Mutations in a minibinder against a calcineurin-like phosphoesterase

The binder covered a surface formed by a largely hydrophobic helical segment and neighbouring loops bearing polar and charged side chains. This surface belonged to the target, a calcineurin-like phosphoesterase domain-containing protein from Bdelloidea. All structures and effects described here were model-based predictions, and none was tested experimentally.

Target sequence: MVNRFHSPSNGNSLFWYSFDIGLVHIVYYSTEHDFRRLSSQYKWLEQDLRSIDRIRIPWILVTAHRPMYSSLIGIHLIQIMLQLNIEPLLYKYHVDLNLHGHTHSYGRTCPMYQHKCIDDGITQVLIGMVGMI

Starting binder, 89 residues: QNYYRVSDLDDKDLSSEDKAILSKIKKVLKKKGIKNFTLYLEKLKNGLAILVVTPDGDYYFYMIDKNGKIKESDDDFDLYQEFIRELLQ

Backbone model:
Amino acid sequence: MVNRFHSPSNGNSLFWYSFDIGLVHIVYYSTEHDFRRLSSQYKWLEQDLRSIDRIRIPWILVTAHRPMYSSLIGIHLIQIMLQLNIEPLLYKYHVDLNLHGHTHSYGRTCPMYQHKCIDDGITQVLIGMVGMI
Amino acid sequence: QNYYRVSDLDDKDLSSEDKAILSKIKKVLKKKGIKNFTLYLEKLKNGLAILVVTPDGDYYFYMIDKNGKIKESDDDFDLYQEFIRELLQ
């Protein structure tokens, strides 16, 4: 039996997990835990992204608390570490959107990779978190 | 602003202690044969974090305690968790 019969919650269910809604695969990962390339979270995230049947589920949306690119909340080393560890992974698996919640404001980039707008890059979206403030 | 690229800083932005720490890091990198790198520094409530990025995309991460001692670990997990806790302060 193929494991793909069972949606949705893969991961540790509290801090990183994924599920499908219609044509979208939604992933939550934690910027508050170890996300480096050798971490349990990174290994889980890669396996989750690799497992997606893009013919059935064409859109991939990844979300986390802290932004990979943003000047709105200040710039911290964690953003550079996200760009070094997570961005290449999202790019490898052709993630469409990377969403972040942190402020009341909305921001959207061009499709990005390594600080450049490119056609096959990842669109970064900052979404205001009304209930969080 | 809690983070900056070291090459972009004026002397007035760095304490004598910070400069001494950066000199120690540069010596460590020289011993490792690392010649080309970008240094990033973030001041924390209880110390400093330093990120060293090479052109190949490799990186090295250092935590400095409040006494100026460079924390060392073959496994960065504890240092990374401490950094995340300090950042959330």
């Amino acid at each position: 039996m193929v494991n793909r019969f069972h949606s949705p919650s893969n991961g540790n269910s509290l801090f990183w997990y994924s599920f499908d809604i219609g044509l979208v695969h939604i992933v939550y990962y934690s910027t508050e835990h170890d996300f480096r390339r050798l971490s349990s979270q990174y290994k889980w995230l890669e396996q989750d992204l690799r497992s997606i049947d893009r013919i059935r589920i064409p859109w991939i949306l990844v979300t986390a608390h802290r932004p990979m690119y943003s000047s709105l909340i200040g710039i911290h080393l964690i953003q550079i570490m996200l760009q070094l560890n997570i961005e290449p992974l999202l790019y490898k698996y052709h993630v469409d959107l990377n969403l972040h919640g942190h402020t009341h404001s909305y921001g959207r980039t061009c499709p990005m990779y390594q600080h450049k707008c490119i056609d096959d890059g990842i669109t970064q979206v900052l979404i205001g978190m009304v209930g969080m403030i | 602003q809690n983070y900056y690229r070291v090459s972009d800083l004026d002397d007035k932005d760095l304490s004598s202690e910070d400069k001494a720490i950066l000199s120690k890091i540069k010596k460590v990198l020289k011993k490792k044969g690392i010649k080309n790198f970008t240094l990033y520094l973030e001041k924390l409530k209880n110390g400093l974090a330093i990120l060293v990025v090479t052109p190949d995309g490799d990186y090295y991460f250092y935590m400095i305690d409040k006494n100026g001692k460079i924390k060392e670990s073959d496994d960065d997990f504890d240092l990374y968790q401490e950094f995340i806790r300090e950042l959330l302060q």

At the outset, binder strand residues Tyr40, Leu51, Val53, Tyr59 and Phe61 covered target Leu77, Ile80, Met81, Leu84 and Asn85. Binder Asn2, Tyr3 and Glu42 gathered around target His76, just before the helical segment. The binder's third helix lay against target Ile78 and the loops carrying target Glu32 to Phe35 and Arg66. Each variant was made from the current lead, the best design up to that point, and compared with it. All mutations were in the binder.

1. Phe77→Val/Phe83→Gln replaced two aromatic residues. Binder Phe77, in a loop, had rested on target Asp34, and Phe83, in the third helix, on target Leu77 and Ile78. Under these mutations, predicted binding was far worse. The variant could not be placed reliably on the target. Loss of hydrophobic cover was a plausible cause, although the two changes could not be separated.

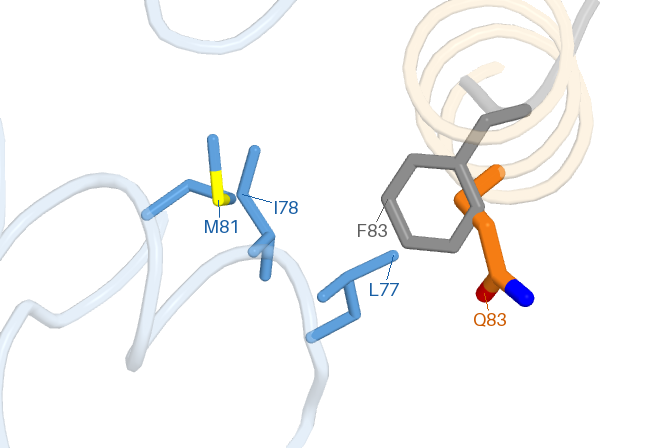
Phe83→Gln beside target Leu77, Ile78 and Met81, with the old side chain in gray, the new one in orange and target residues in blue. Each close-up shows one of several predicted models, with close polar atoms joined by dashes; only those that persist from model to model count as bonds in the text.

2. Glu42→Asp/Ala49→Ser/Leu51→Phe altered the first two strands. Binder Glu42 had hydrogen-bonded to target His76 and the backbone of target Leu77. Binder Ala49 had grazed that leucine, and Leu51 had contacted target Leu77, Ile80 and Met81. Binding-wise, the variant was predicted to be impaired. No dependable bound structure emerged. The shorter aspartate may have fallen short of its partners, or phenylalanine may have crowded the target helix.

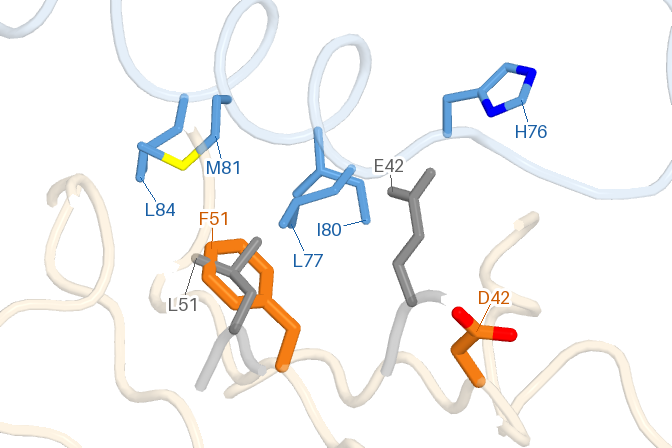
Leu51→Phe and Glu42→Asp with target His76, Leu77, Ile80, Met81 and Leu84.

3. Tyr3→Lys/Leu51→Glu/Tyr80→Arg introduced three charges. Binder loop residue Tyr3 and strand residue Leu51 had shared target Leu77 and Ile80, while Tyr80, in the third helix, had touched target His33, Asp34, Phe35 and Met81. These mutations, when placed in the current lead, shifted predicted binding very unfavorably. The binding geometry was uncertain, but burying charges against hydrophobic side chains would probably have been costly.

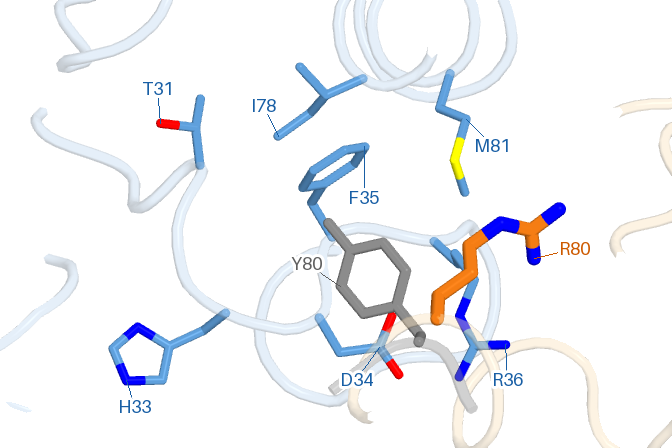
Tyr80→Arg near target His33, Asp34, Phe35, Arg36 and Met81, with the variant laid onto the earlier design's pose.

4. Asp13→Ser/Leu39→Val changed a loop residue and a first-strand residue, neither in steady contact with the target. Under this pair, predicted binding was better, and the variant became the current lead. Neither new residue engaged the target. Elsewhere, binder Tyr59 gained target Met81, binder Leu88 gained target Ile78, binder Leu87 exchanged target Ile78 for Leu77, and binder Tyr80 lost target Phe35. These contacts did not clearly explain the gain.

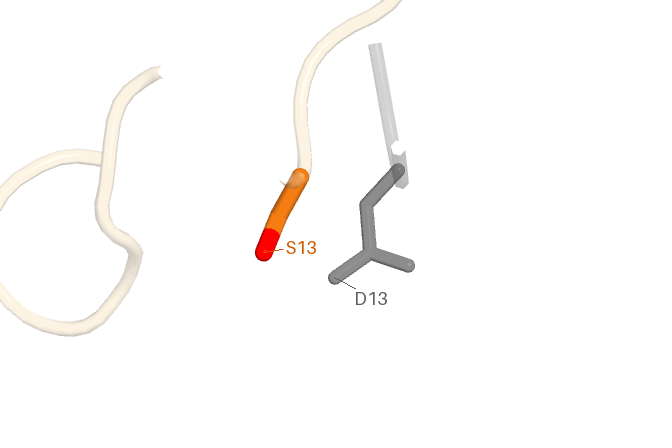
Asp13→Ser, with the old binder laid onto the new pose and no target residue close enough to draw.

5. Tyr40→Ile/Tyr80→Val exchanged two rings for smaller, branched side chains. Binder Tyr40, in the first strand, had covered target Leu77 and Ile80, and Tyr80 lay against target Asp34 and Arg36 in the current lead. In terms of predicted binding, the variant was severely impaired. Its position on the target was unresolved, possibly because the shorter side chains no longer spanned the gap.

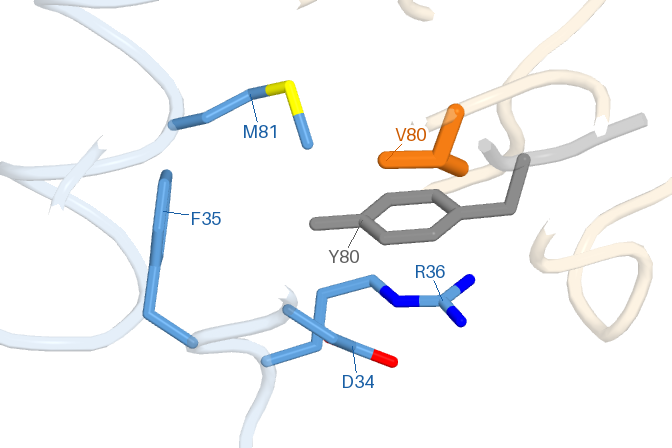
Tyr80→Val with target Asp34, Phe35, Arg36 and Met81.

6. Gln1→Arg/Glu42→Ala changed the binder's first residue, which had brushed target Ile75, and the glutamate bonded to target His76 and Leu77. Placed in the current lead, the pair shifted computed binding sharply for the worse. Binder Arg1 remained peripheral and Ala42 made no steady contact. The binder moved, and its Leu51 and Tyr59 lost target Met81, suggesting that the glutamate's hydrogen bonds had helped position the strands.

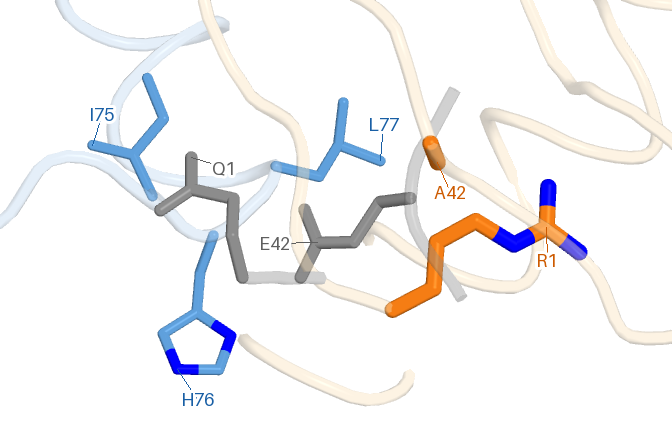
Glu42→Ala and Gln1→Arg with target Ile75, His76 and Leu77.

7. Tyr40→Ile/Glu42→Met/Tyr80→Phe removed polar groups from three binder residues. The first two had shared target Leu77, and the third had met target Asp34 and Arg36. Under these mutations, modelled binding was far worse. No reliable complex was obtained. Methionine could not reproduce the glutamate's hydrogen bonding, a likely contributor, but the cost of either tyrosine change remained unknown.

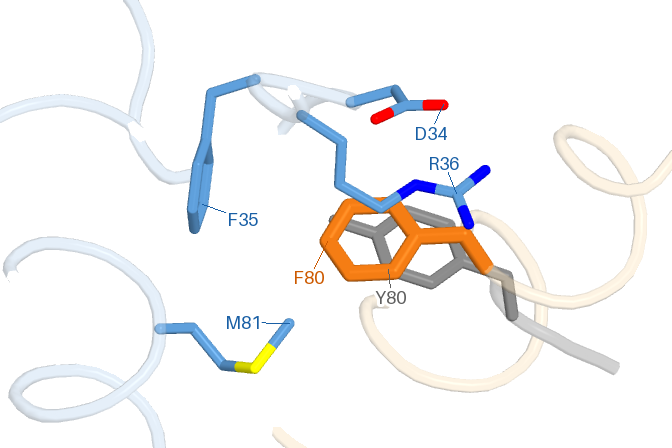
Tyr80→Phe with target Asp34, Phe35, Arg36 and Met81.

8. Tyr40→Arg/Glu42→Ala altered first-strand neighbours that together had covered target His76, Leu77 and Ile80. Binding-wise, the variant was predicted to be greatly impaired. Binder Arg40 kept only target Ile80, and Ala42 touched target Leu77 without hydrogen bonding. The binder shifted, and its Tyr80 left target Asp34 and Arg36. Binder Asp75 formed a salt bridge with that arginine while nearing the like-charged aspartate, which apparently did not offset the losses.

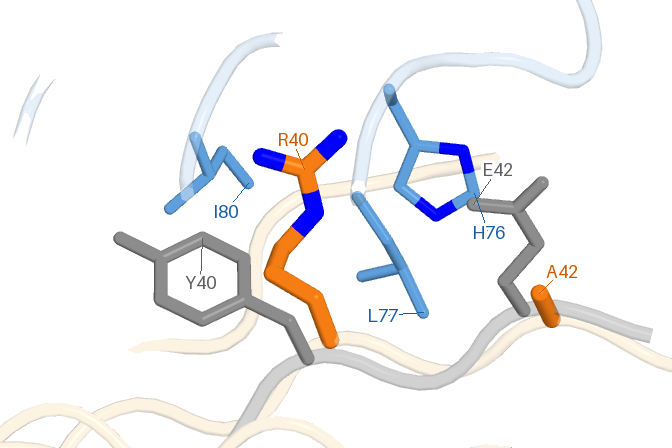
Glu42→Ala and Tyr40→Arg with target His76, Leu77 and Ile80.

9. Ile50→Val/Tyr80→Asp/Leu87→Val shortened one side chain in the second strand and two in the third helix. Binder Ile50 had skimmed target Leu77, Leu87 had pressed against it, and Tyr80 had contacted target Asp34 and Arg36. Introduced into the current lead, the mutations shifted predicted binding very unfavorably. No trustworthy placement resulted. Reduced packing and a new negative charge near target Asp34 were possible causes.

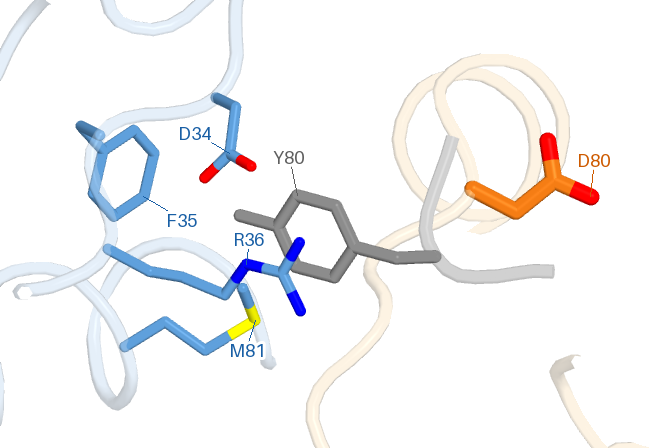
Tyr80→Asp with target Asp34, Phe35, Arg36 and Met81.

10. Tyr3→Arg/Glu42→Thr replaced a binder ring lying on target Ile75 and Leu77 and the glutamate bonded to target His76 and Leu77. Under this pair, predicted binding was far worse. Binder Arg3 had no lasting contact, and Thr42 touched target Leu77 but formed neither hydrogen bond. Threonine, although polar, was probably too short to stand in for glutamate.

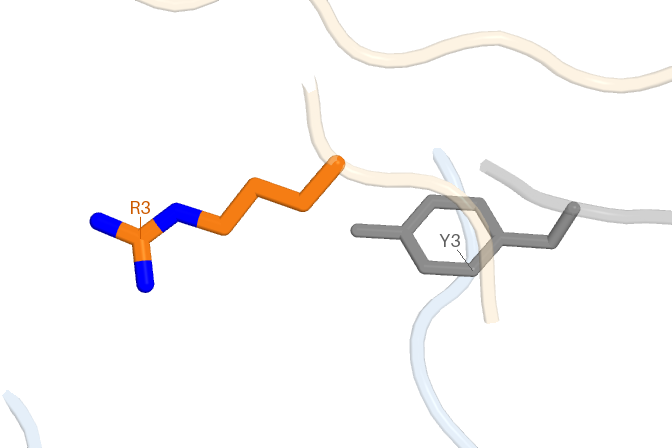
Tyr3→Arg, with the old binder laid onto the new pose and no target residue near enough to show.

11. Tyr3→Pro/Ile84→Leu/Leu88→Asn changed both ends of the binder. Its Tyr3 had contacted target Ile75 and Leu77. In its third helix, Ile84 had only grazed target Thr31 and Ile78, while Leu88 had touched target Glu32, Arg66 and Ile78, with a backbone hydrogen bond to the arginine. Binding-wise, the variant was predicted to be improved, and it became the current lead. Binder Pro3 kept target Ile75, and binder Leu84 settled on target His33 and Asp34. Binder Asn88 hydrogen-bonded to target Arg66 and the backbone of target Glu32. Binder Asp78 gained a salt bridge to target Arg36, albeit near the like-charged target Asp34, to which binder Gln81 now hydrogen-bonded. A closer match to the polar loops probably helped, though no single mutation could be credited.

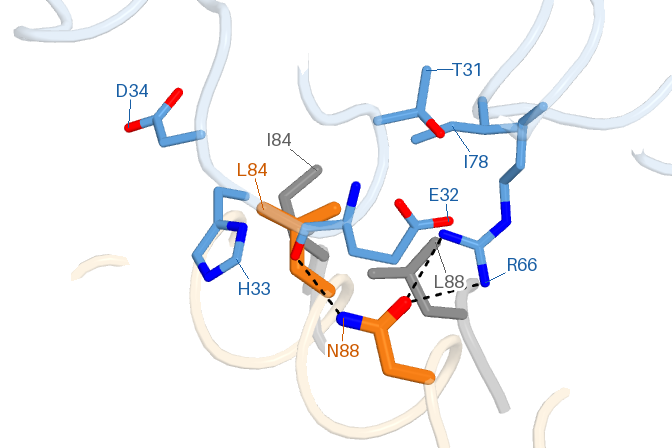
Leu88→Asn and Ile84→Leu near target Glu32, His33, Asp34 and Arg66, with the old binder laid onto the new pose.

12. Val6→Pro/Leu44→Met/Tyr80→Trp changed two binder residues without steady target contacts, in the first helix and first strand, and the tyrosine then touching target Asp34, Arg36 and Met81. When placed in the current lead, these mutations shifted predicted binding favorably, and all were carried forward. Binder Pro6 and Met44 stayed off the interface, whereas Trp80 reached target Phe35, Arg36, Ile78 and Met81. Binder Asn2 gained target Ile75, while binder Gln81 and Leu84 lost their hydrogen bond and packing, respectively, with target Asp34. The larger indole ring plausibly bridged the target's loop and helix more fully.

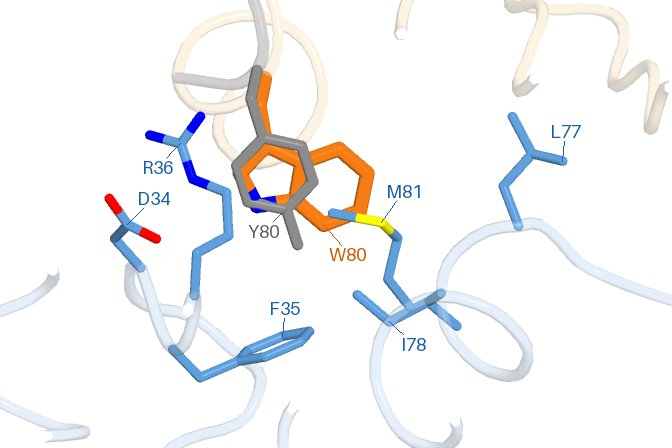
Tyr80→Trp with target Asp34, Phe35, Arg36, Leu77, Ile78 and Met81.

13. Leu41→Ala/Gln81→Tyr/Leu87→Met affected the first strand and third helix. Binder Leu41 had lightly touched target Leu77, and Gln81 had brushed target Asp34 and Arg36. Binder Leu87 had lain on target Arg66 and Ile78, with a backbone hydrogen bond to the arginine. Under these mutations, computed binding was far worse. The binder was repositioned, with Tyr81 taking over target Arg66 and Ile78, Met87 disengaged, and Tyr40 losing target Ile75 and Leu77. The new tyrosine contacts seemed to come at the expense of established packing.

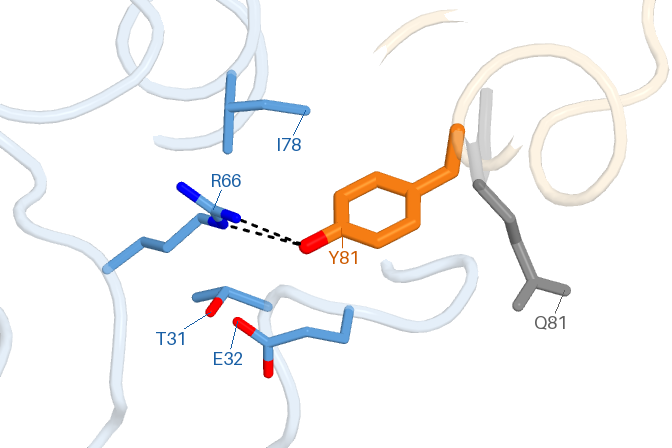
Gln81→Tyr near target Thr31, Glu32, Arg66 and Ile78, with the old binder laid onto the new pose.

14. Glu42→Met/Gly57→Pro/Leu84→Arg replaced the binder glutamate bonded to target His76 and Leu77, a third-strand glycine grazing target Leu84, and the helix leucine on target His33. In terms of binding, the variant was predicted to be severely impaired. Binder Met42 retained only packing against target Leu77, and Pro57 had no steady contact. Binder Arg84 spread over target Glu32 to Asp34 and bonded to the Glu32 backbone. The hydrogen bonds lost at binder position 42, or strand distortion by proline, may have outweighed this addition.

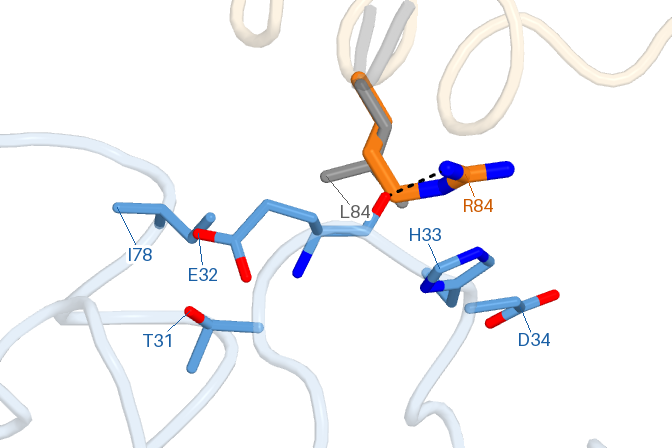
Leu84→Arg with target Thr31, Glu32, His33, Asp34 and Ile78.

15. Tyr40→Phe/Leu51→Tyr/Asn88→Tyr altered two binder residues covering target Leu77 and Ile80, and the asparagine bonded to target Glu32 and Arg66. Placed in the current lead, the set shifted modelled binding strongly for the worse. The binder moved, and its Phe40 touched target Ile80 and Leu84, while Tyr51 reached target Arg36 and hydrogen-bonded to target Asn85. Binder Tyr88 bonded to target Glu32 but no longer to Arg66. Binder Val53 lost target Leu84, and binder Tyr59 lost target Met81, suggesting that added bulk had displaced the strands.

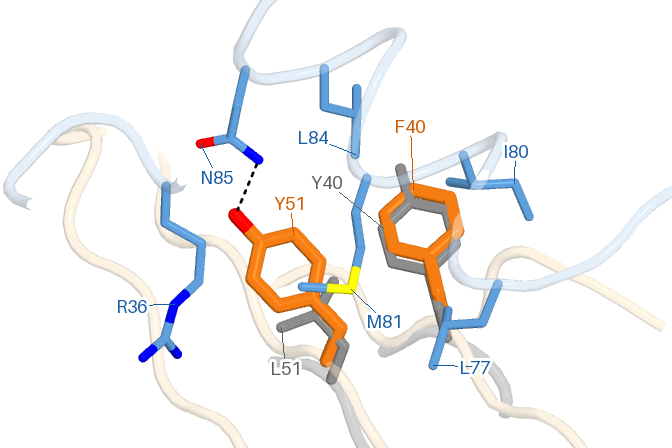
Leu51→Tyr and Tyr40→Phe near target Arg36, Leu77, Ile80, Met81, Leu84 and Asn85, with the old binder laid onto the new pose.

16. Leu9→Ala/Glu72→Gly/Trp80→Tyr changed two binder residues outside the interface, in the first helix and a loop, and the tryptophan on target Phe35, Arg36, Ile78 and Met81. Under these mutations, predicted binding was far worse. Binder Tyr80 touched target Asp34, Arg36 and Met81 but missed Phe35 and Ile78, and binder Asp78 lost its salt bridge. Together with variant 12, this supported a preference for tryptophan, although the other mutations might have destabilized the binder.

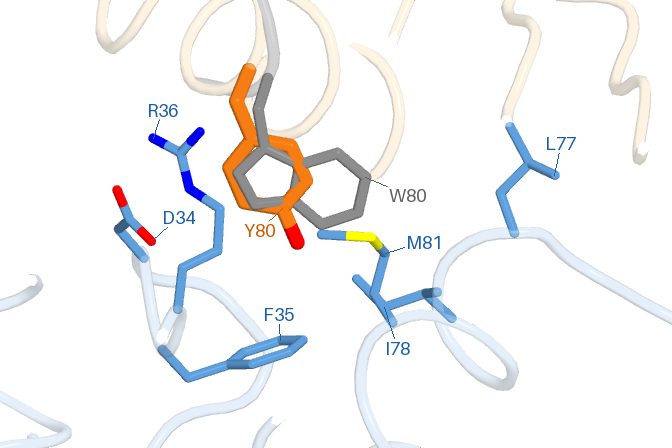
Trp80→Tyr with target Asp34, Phe35, Arg36, Leu77, Ile78 and Met81.

17. Asn2→Ile/Glu42→Phe/Trp80→Asp replaced a binder loop residue touching target Ile75, the glutamate at target His76 and Leu77, and the ring spanning target Phe35 and Met81. Binding-wise, the variant was predicted to be greatly impaired. In the shifted complex, binder Ile2 had no steady contact, Phe42 touched only target Leu77, and Asp80 formed a salt bridge with target Arg36. That charge pair appeared a poor substitute for the lost packing and hydrogen bonds.

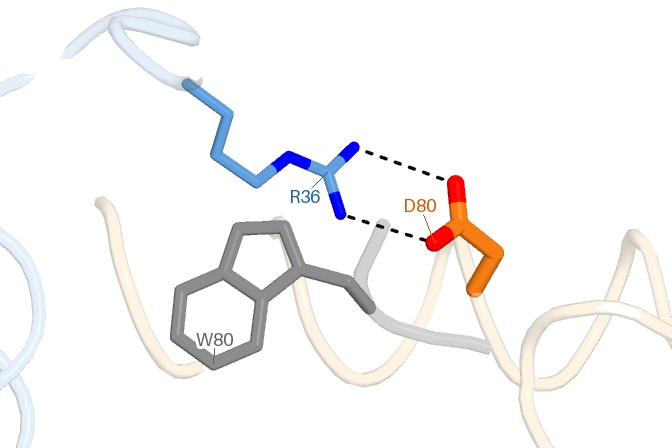
Trp80→Asp near target Arg36, with the old binder laid onto the new pose.

18. Glu42→Tyr/Ile50→Glu changed the binder glutamate bonded to target His76 and Leu77 and a second-strand residue in marginal contact with that leucine. The pair, when placed in the current lead, shifted predicted binding unfavorably. Binder Tyr42 lay against both target residues without hydrogen bonding, Glu50 remained marginal, and Tyr40 lost target Leu77. Packing alone seemed insufficient at binder position 42, although the new charge in the strand may also have contributed.

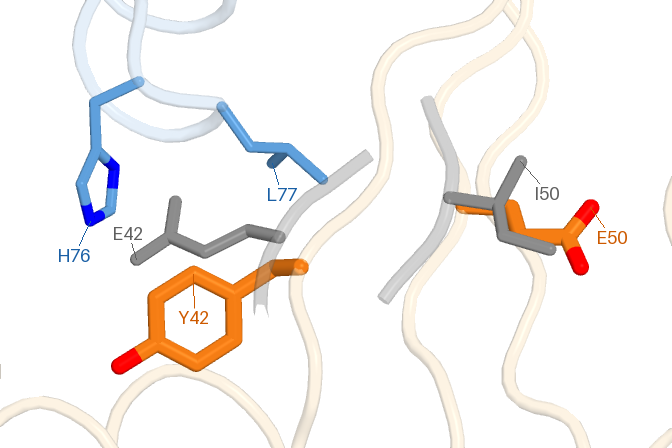
Glu42→Tyr and Ile50→Glu with target His76 and Leu77.

The best design overall was variant 12, which carried Tyr3→Pro/Val6→Pro/Asp13→Ser/Leu39→Val/Leu44→Met/Tyr80→Trp/Ile84→Leu/Leu88→Asn. Its predicted binding was far better than that of the starting binder, and its interface was modelled with confidence.

Final binder: QNPYRPSDLDDKSLSSEDKAILSKIKKVLKKKGIKNFTVYLEKMKNGLAILVVTPDGDYYFYMIDKNGKIKESDDDFDLWQEFLRELNQ

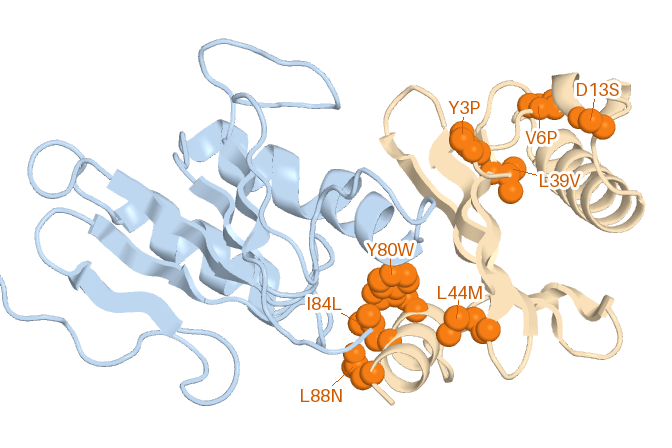
The final complex, with the target in pale blue, the binder in pale orange and side chains that differ from the start as orange spheres.

The predictions favored a hydrophobic face over the target helix, edged by well-placed polar groups. Binder Tyr40, Leu51, Val53 and Tyr59 supplied aromatic and aliphatic cover for target Leu77, Ile80, Met81 and Leu84, with Tyr59 also hydrogen-bonding to target Asn85. Glutamate was favored at binder position 42, where it bonded to target His76 and the Leu77 backbone. Every variant replacing it fared worse, although each carried other mutations.

Along the binder's third helix, the predictions favored tryptophan at position 80 to span target Phe35, Arg36, Ile78 and Met81, and leucines at 84 and 87 against target His33 and Ile78, respectively. They also favored a compact hydrogen-bonding asparagine at binder position 88 for target Glu32 and Arg66, while nearby binder Asp78 paired with target Arg36. They disfavored variants with charged or smaller residues at binder positions 40 and 80, or with a charge or an aromatic ring at 51. New salt bridges and hydrogen bonds did not rescue variants that gave up the central contacts.